A glutamate projecting from a helix, with aromatic side chains beside it and more acidic residues beyond, marks the site studied here on a type II toxin-antitoxin system RelE/ParE family toxin from Actinomycetes. The binder is a nanobody, numbered sequentially rather than by an antibody scheme. Every structure and outcome described is computed, and none comes from a binding experiment.

Target sequence: MADVRFDSEPYVVYTELEKRVSSDLLAGIDDALDLLEEDPGDARVRRRSFRDGLWGIPVRDRIDDWLIVWEFHDTMPDAVVIRYLGTDPFA

Starting nanobody: EVQLVESGGGLVQPGGSLRLSCAASGFTFSDHVMSWVRQAPGKGLEWVSYIFGSSGRANYADSVKGRFTISRDNSKNTLYLQMNSLRAEDTASYYCARNSETGEGFDVWGQGTLVTVSS

Here is the predicted structure of the unmutated complex.
Amino acid sequence: MADVRFDSEPYVVYTELEKRVSSDLLAGIDDALDLLEEDPGDARVRRRSFRDGLWGIPVRDRIDDWLIVWEFHDTMPDAVVIRYLGTDPFA
Amino acid sequence: EVQLVESGGGLVQPGGSLRLSCAASGFTFSDHVMSWVRQAPGKGLEWVSYIFGSSGRANYADSVKGRFTISRDNSKNTLYLQMNSLRAEDTASYYCARNSETGEGFDVWGQGTLVTVSS
Repeated sequence: MADVRFDSEPYVVYTELEKRVSSDLLAGIDDALDLLEEDPGDARVRRRSFRDGLWGIPVRDRIDDWLIVWEFHDTMPDAVVIRYLGTDPFA
Repeated sequence: EVQLVESGGGLVQPGGSLRLSCAASGFTFSDHVMSWVRQAPGKGLEWVSYIFGSSGRANYADSVKGRFTISRDNSKNTLYLQMNSLRAEDTASYYCARNSETGEGFDVWGQGTLVTVSS
């Protein structure tokens, strides 16, 4: 299983989502992060590719689709880093 | 007033287990990421683990992965650290800390509880 870590900006976004009343968006984000933690090689966590080793996971929302962008940590084996969490800028 | 109070420290043999608790008051506990941070005698601070407010998603320092488990009970405003397979190098004062809103550091600290792992 991978250790899922957050950059500062996605960290803030995730904590802000947690403060809201329960939503399908947060549940979808958590499902995606659970898959990523279980197996970063799973095709469902590699739905988009931005450059070698930088992957995207689309998450559906009612108003705007969201995107998780992640890569392997450069110094910690078995760690992945969430580089972006937010509305999908390519939708 | 914002307070964090740790308990559960003590003397334990190598290979033993211990459960630390941290009682939180004076803020909306479920809104905050919480951490355990430790300081071995004569050493600097070492981050141990954190847990997100409601999701229960957690991260660990490599030195404790697979041995320590962070958890929280938001209905009791309490943070926990289950420590298994304890080693001499786990000897430290363990602090409960509230993560800053930016994720860069900690803005509230407890007084610490001492864990000594020794034969």

In the starting model, the nanobody's CDR2 loop surrounds that glutamate, target E18, with hydrogen bonds from G53, S54 and S55. Nearby, binder F52 meets the aromatic residues and R57 reaches target D30 and D34, while N59 lies along a target strand. CDR1 and CDR3 touch target Y11 and K19. Each candidate is built from and compared with the running best, initially this design.

F52I is predicted to diminish binding sharply. The original ring lies against target F6, Y11, Y14, T15 and E18, whereas the isoleucine variant has no reliable docked arrangement. A shorter, branched side chain probably cannot cover this aromatic surface.

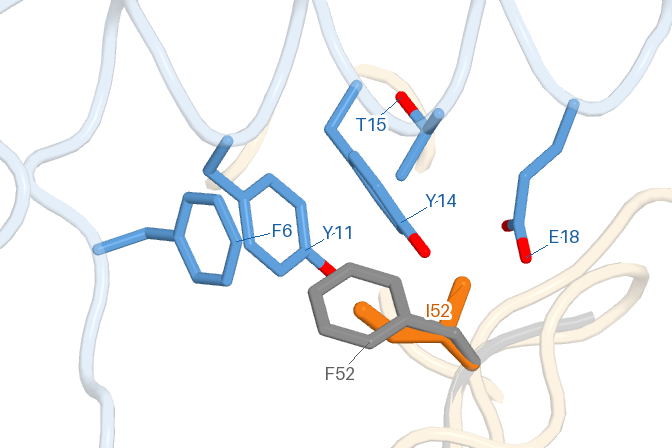
F52I overlaid on the earlier pose near target F6, Y11, Y14, T15 and E18, with the old side chain gray, the new one orange and target residues blue. Only one of the repeated predictions is pictured each time, with dashes for its possible hydrogen bonds; the text counts only contacts that most of the models share.

The S54A/R57I candidate is expected to be a much weaker binder. It removes a hydroxyl that hydrogen-bonds to target E18 and a positive charge that pairs with target D30 and D34. No dependable complex emerges, and either loss could be responsible.

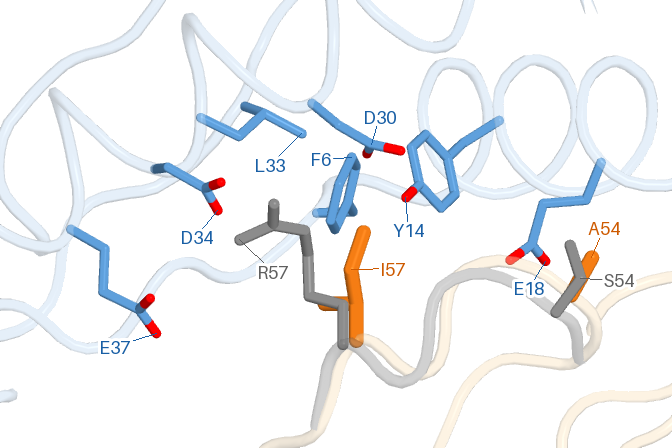
S54A/R57I overlaid on the earlier pose, with target E18, D30, L33 and D34.

With F52W/T102Q, predicted binding falls steeply and the placement becomes uncertain. Tryptophan keeps an aromatic ring at the center of the interface but may be too bulky there. Binder T102 only grazes target S8, Y11 and V12, although its mutation could also contribute.

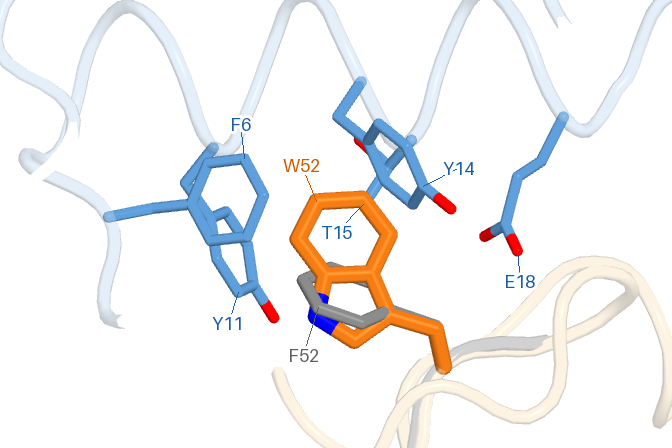
F52W overlaid on the earlier pose, with target F6, Y11, Y14, T15 and E18.

R57F/N99D is also predicted to diminish binding greatly. Phenylalanine might preserve the arginine's contact with target L33, but cannot form its salt bridges. In CDR3, N99D adds a charge at the edge of target Y11. Without a credible pose, the effects remain unresolved.

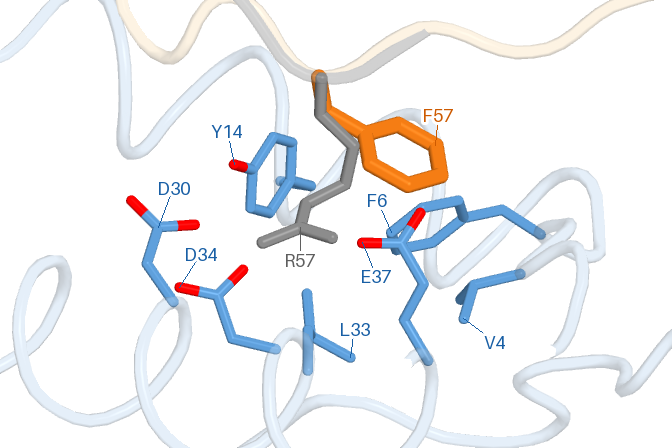
R57F overlaid on the earlier pose, with target F6, D30, L33 and D34.

S55R leaves predicted binding essentially unchanged. Arginine gives up the serine's side-chain hydrogen bonds to target Y14 and E18 but keeps the backbone bond to E18, touches L26 and forms a salt bridge with D30. The gains and losses appear to cancel, and the mutation is not retained.

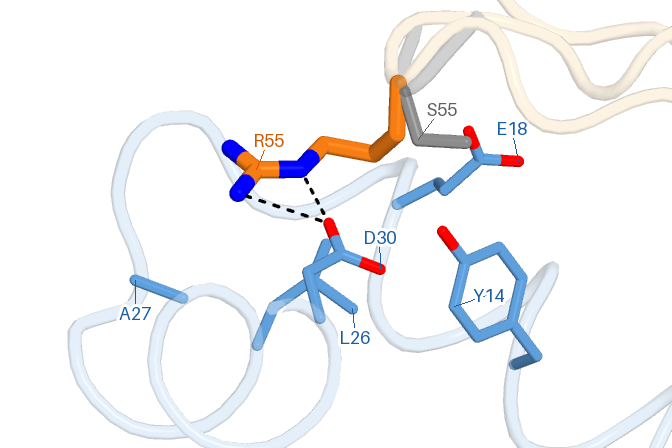
S55R with target Y14, E18, L26 and D30.

A far weaker binder is expected from F52A/S54R, which finds no convincing position on the target. Alanine strips away the central ring, while arginine replaces a small hydrogen-bond partner of target E18 with a long one. Any charge attraction seems insufficient to compensate.

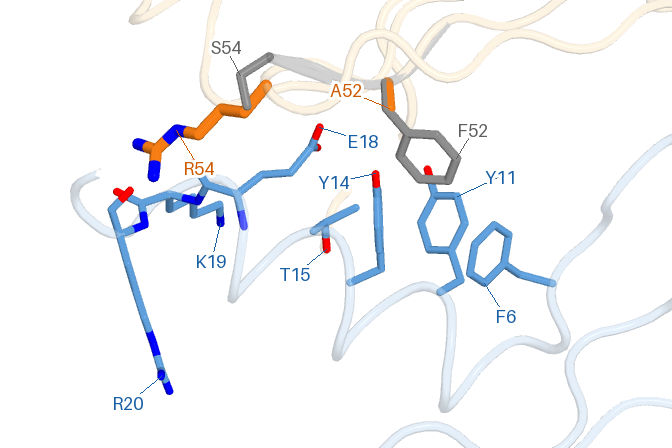
F52A/S54R overlaid on the earlier pose, with target F6, Y11, Y14 and E18.

The triple mutation S54E/N59H/E101M is predicted to diminish binding severely, leaving no trustworthy pose. S54E brings a negative charge to target E18, a plausible source of repulsion. N59H alters a residue hydrogen-bonded to target D3 and V4, and E101M removes both a salt bridge to target K19 and a like charge near E16.

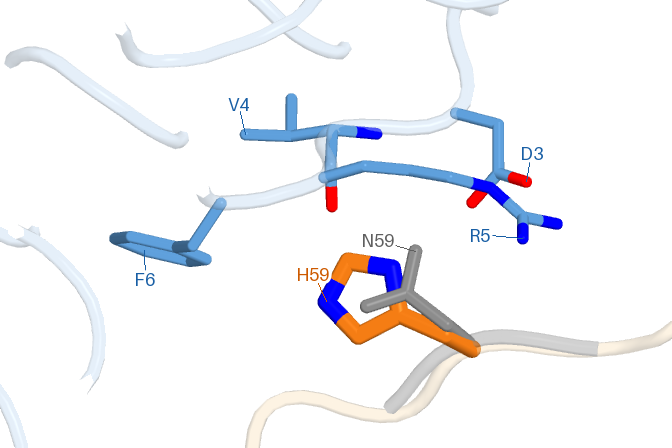
N59H overlaid on the earlier pose, with target D3, V4, R5 and F6.

Y50S/S55D/G103A yields what is expected to be a much weaker binder, with no settled binding mode. Binder Y50 and G103 make only glancing contact with target F6 and Y11, respectively. Suspicion therefore falls on the new aspartate, near target E18 and D30, though it is not tested alone.

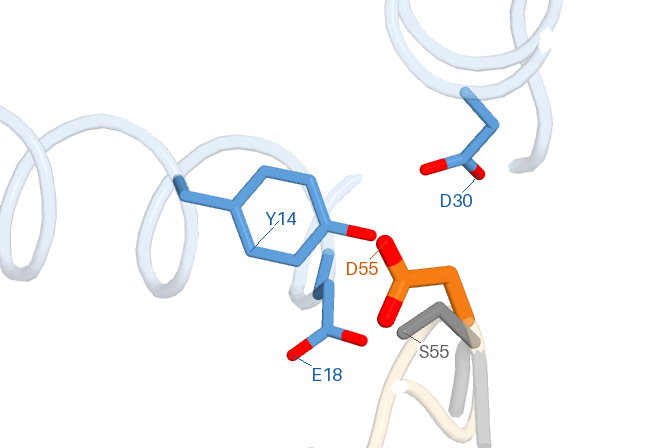
S55D overlaid on the earlier pose, with target Y14, E18 and D30.

For G53N/R57N/G103A, the prediction is a large loss of binding. Binder G53 hydrogen-bonds to target E18 through its backbone, and a side chain may distort that turn. Asparagine at 57 is too short and uncharged to reproduce the arginine's salt bridges. The docking is too uncertain to distinguish these explanations.

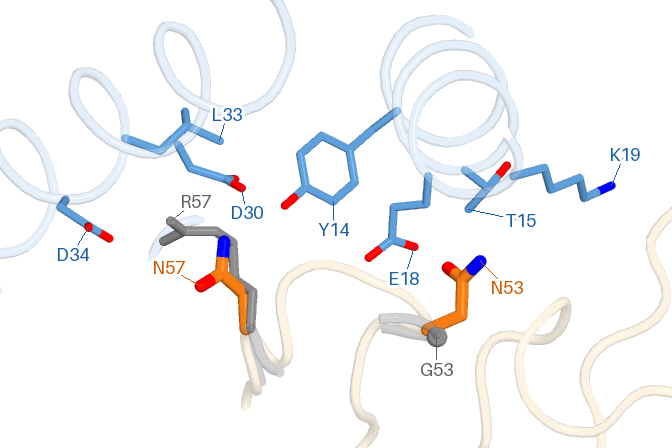
G53N/R57N overlaid on the earlier pose, with target E18, D30, L33 and D34.

Y50F/G103D/E104N is predicted to diminish binding drastically. The original residues merely brush target F6, Y11 and S8, and the variant cannot be placed reliably. The contacts do not explain a loss this large.

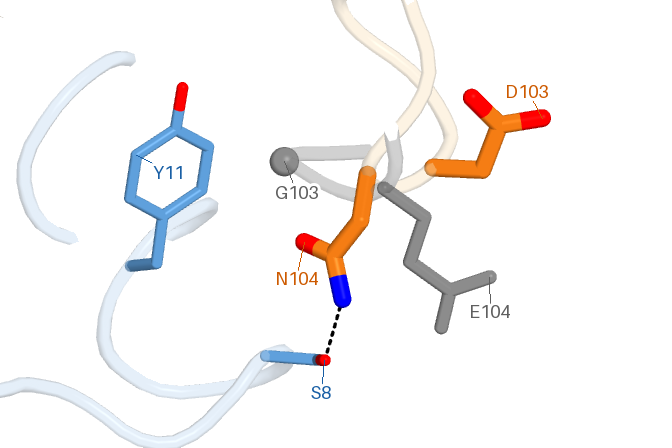
G103D/E104N with target S8 and Y11.

The S55K candidate is expected to be a stronger binder and becomes the running best. Lysine sacrifices the serine's side-chain hydrogen bonds but keeps the backbone bond to target E18, rests against D30 and forms a salt bridge with D34. Binder S54 also settles against E18. Since arginine brought no gain here, the geometry of the side chain probably matters as well as its charge.

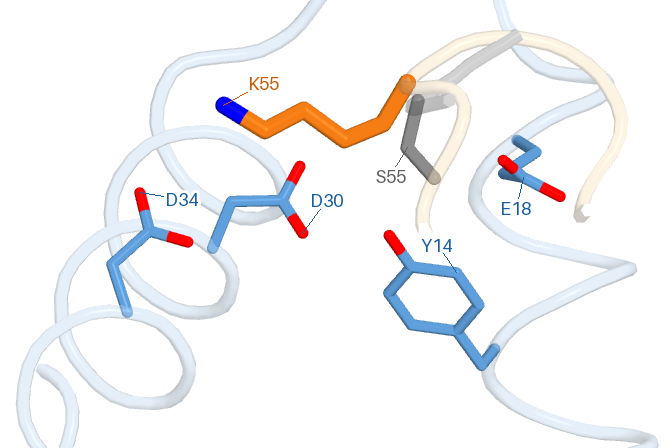
S55K with target Y14, E18, D30 and D34.

Adding Y50K/G53R is predicted to diminish binding heavily, and no well-defined complex results. Lysine replaces a ring at the fringe of target F6, while arginine may crowd the glycine's close approach to target E18. Extra positive charge evidently does not guarantee a better fit to this acidic site.

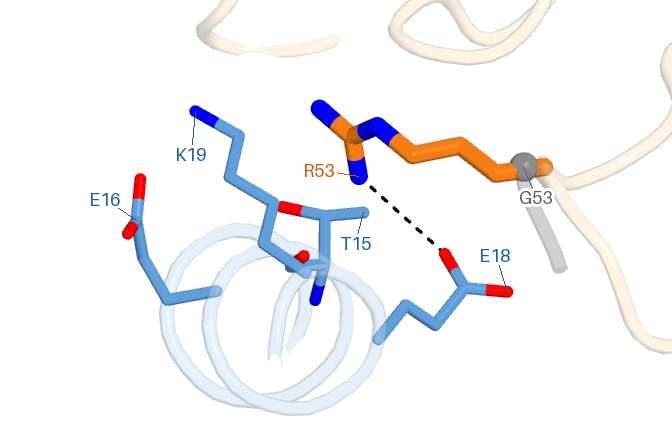
G53R with target T15, E16, E18 and K19.

K55L/R57G/G103E is expected to make a far weaker binder. It removes CDR2's salt bridges to target D30 and D34, along with the arginine's contacts with F6 and L33, and adds an acid near Y11. These changes could together account for the absence of a reliable pose.

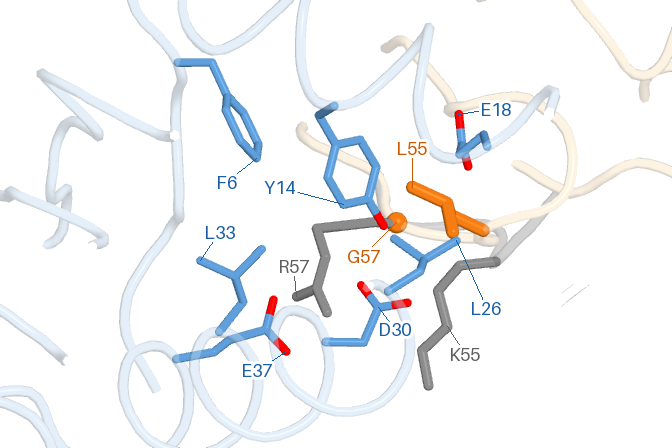
K55L/R57G overlaid on the earlier pose, with target F6, E18, D30 and L33.

N59L/T102D is predicted to boost binding, and both mutations enter the running best. Leucine trades hydrogen bonds with target D3 and V4 for close contact with D3 and R5, and the backbone bond from binder Y60 to R5 disappears. D102 remains as peripheral as the threonine was. Better packing along the strand is a plausible cause, but neither mutation is isolated.

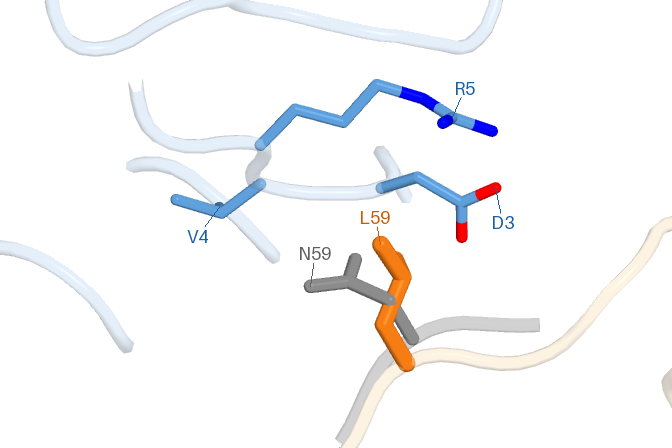
N59L with target D3, V4 and R5.

A stronger binder is expected from D31W/A58S/N99L, and all three are carried forward. In CDR1, tryptophan lies against target K19, as the aspartate did, while position 58 has no persistent target contact before or after. Leucine at 99 turns a marginal contact with target Y11 into firm packing. Binder S100 gains a backbone hydrogen bond to Y11, and R57 gains a salt bridge to target E37. The credit cannot be divided among the mutations.

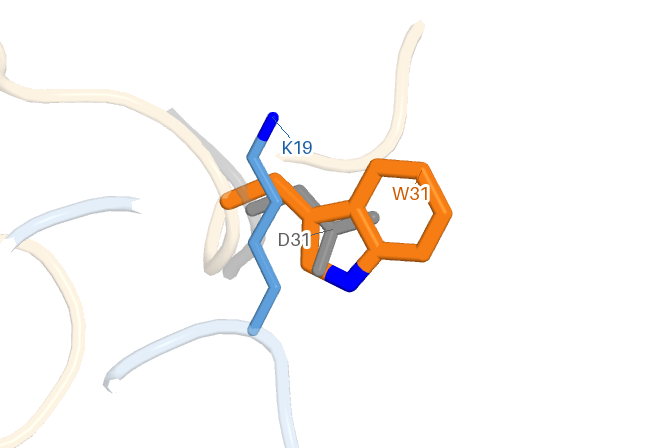
D31W with target K19.

K55L on its own is predicted to diminish binding greatly, with the pose no longer well defined. Leucine cannot replace the lysine's salt bridge to target D34. Because uncharged serine is tolerated here, the likely problem also includes placing a branched hydrophobic group among the target's carboxylates.

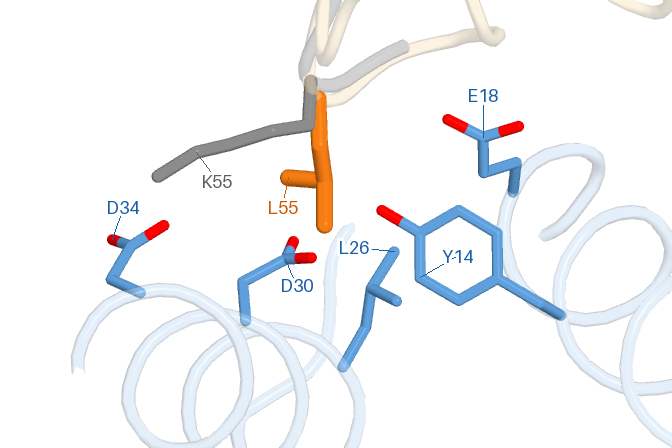
K55L overlaid on the earlier pose, with target Y14, E18, D30 and D34.

The best design overall carries D31W/S55K/A58S/N59L/N99L/T102D. It is expected to be a much stronger binder than the starting nanobody, although confidence in its modelled interface is only moderate.

Final nanobody: EVQLVESGGGLVQPGGSLRLSCAASGFTFSWHVMSWVRQAPGKGLEWVSYIFGSKGRSLYADSVKGRFTISRDNSKNTLYLQMNSLRAEDTASYYCARLSEDGEGFDVWGQGTLVTVSS

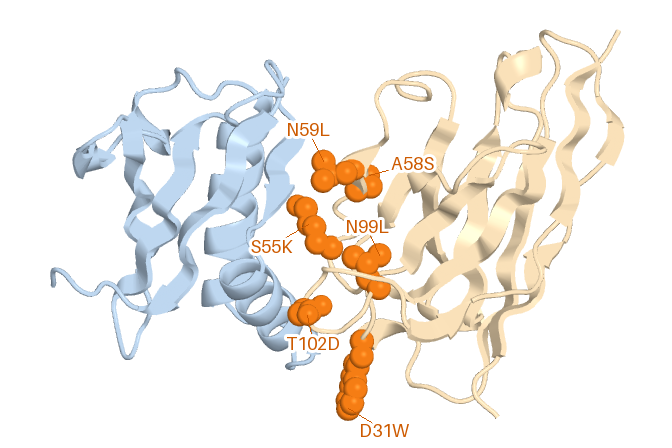
The final complex, with the target pale blue, the binder pale orange and side chains that differ from the start as orange spheres.

For this target, the predictions favor an interface carried by CDR2. Phenylalanine at binder position 52 covers target F6, Y11 and Y14, with small G53 and S54 presenting their backbones to target E18. Lysine at 55 and arginine at 57 together engage the acidic patch of target D30, D34 and E37. Leucines at 59 and 99 appear to suit the target strand and Y11, respectively, though each is tested only in combination, as is tryptophan at 31 against target K19.

The predictions argue against isoleucine at binder position 52 and leucine at 55. On the less direct evidence of combined mutations, they also disfavor alanine or tryptophan at 52, enlarging G53, replacing S54 or R57, and bringing acidic side chains close to target E18.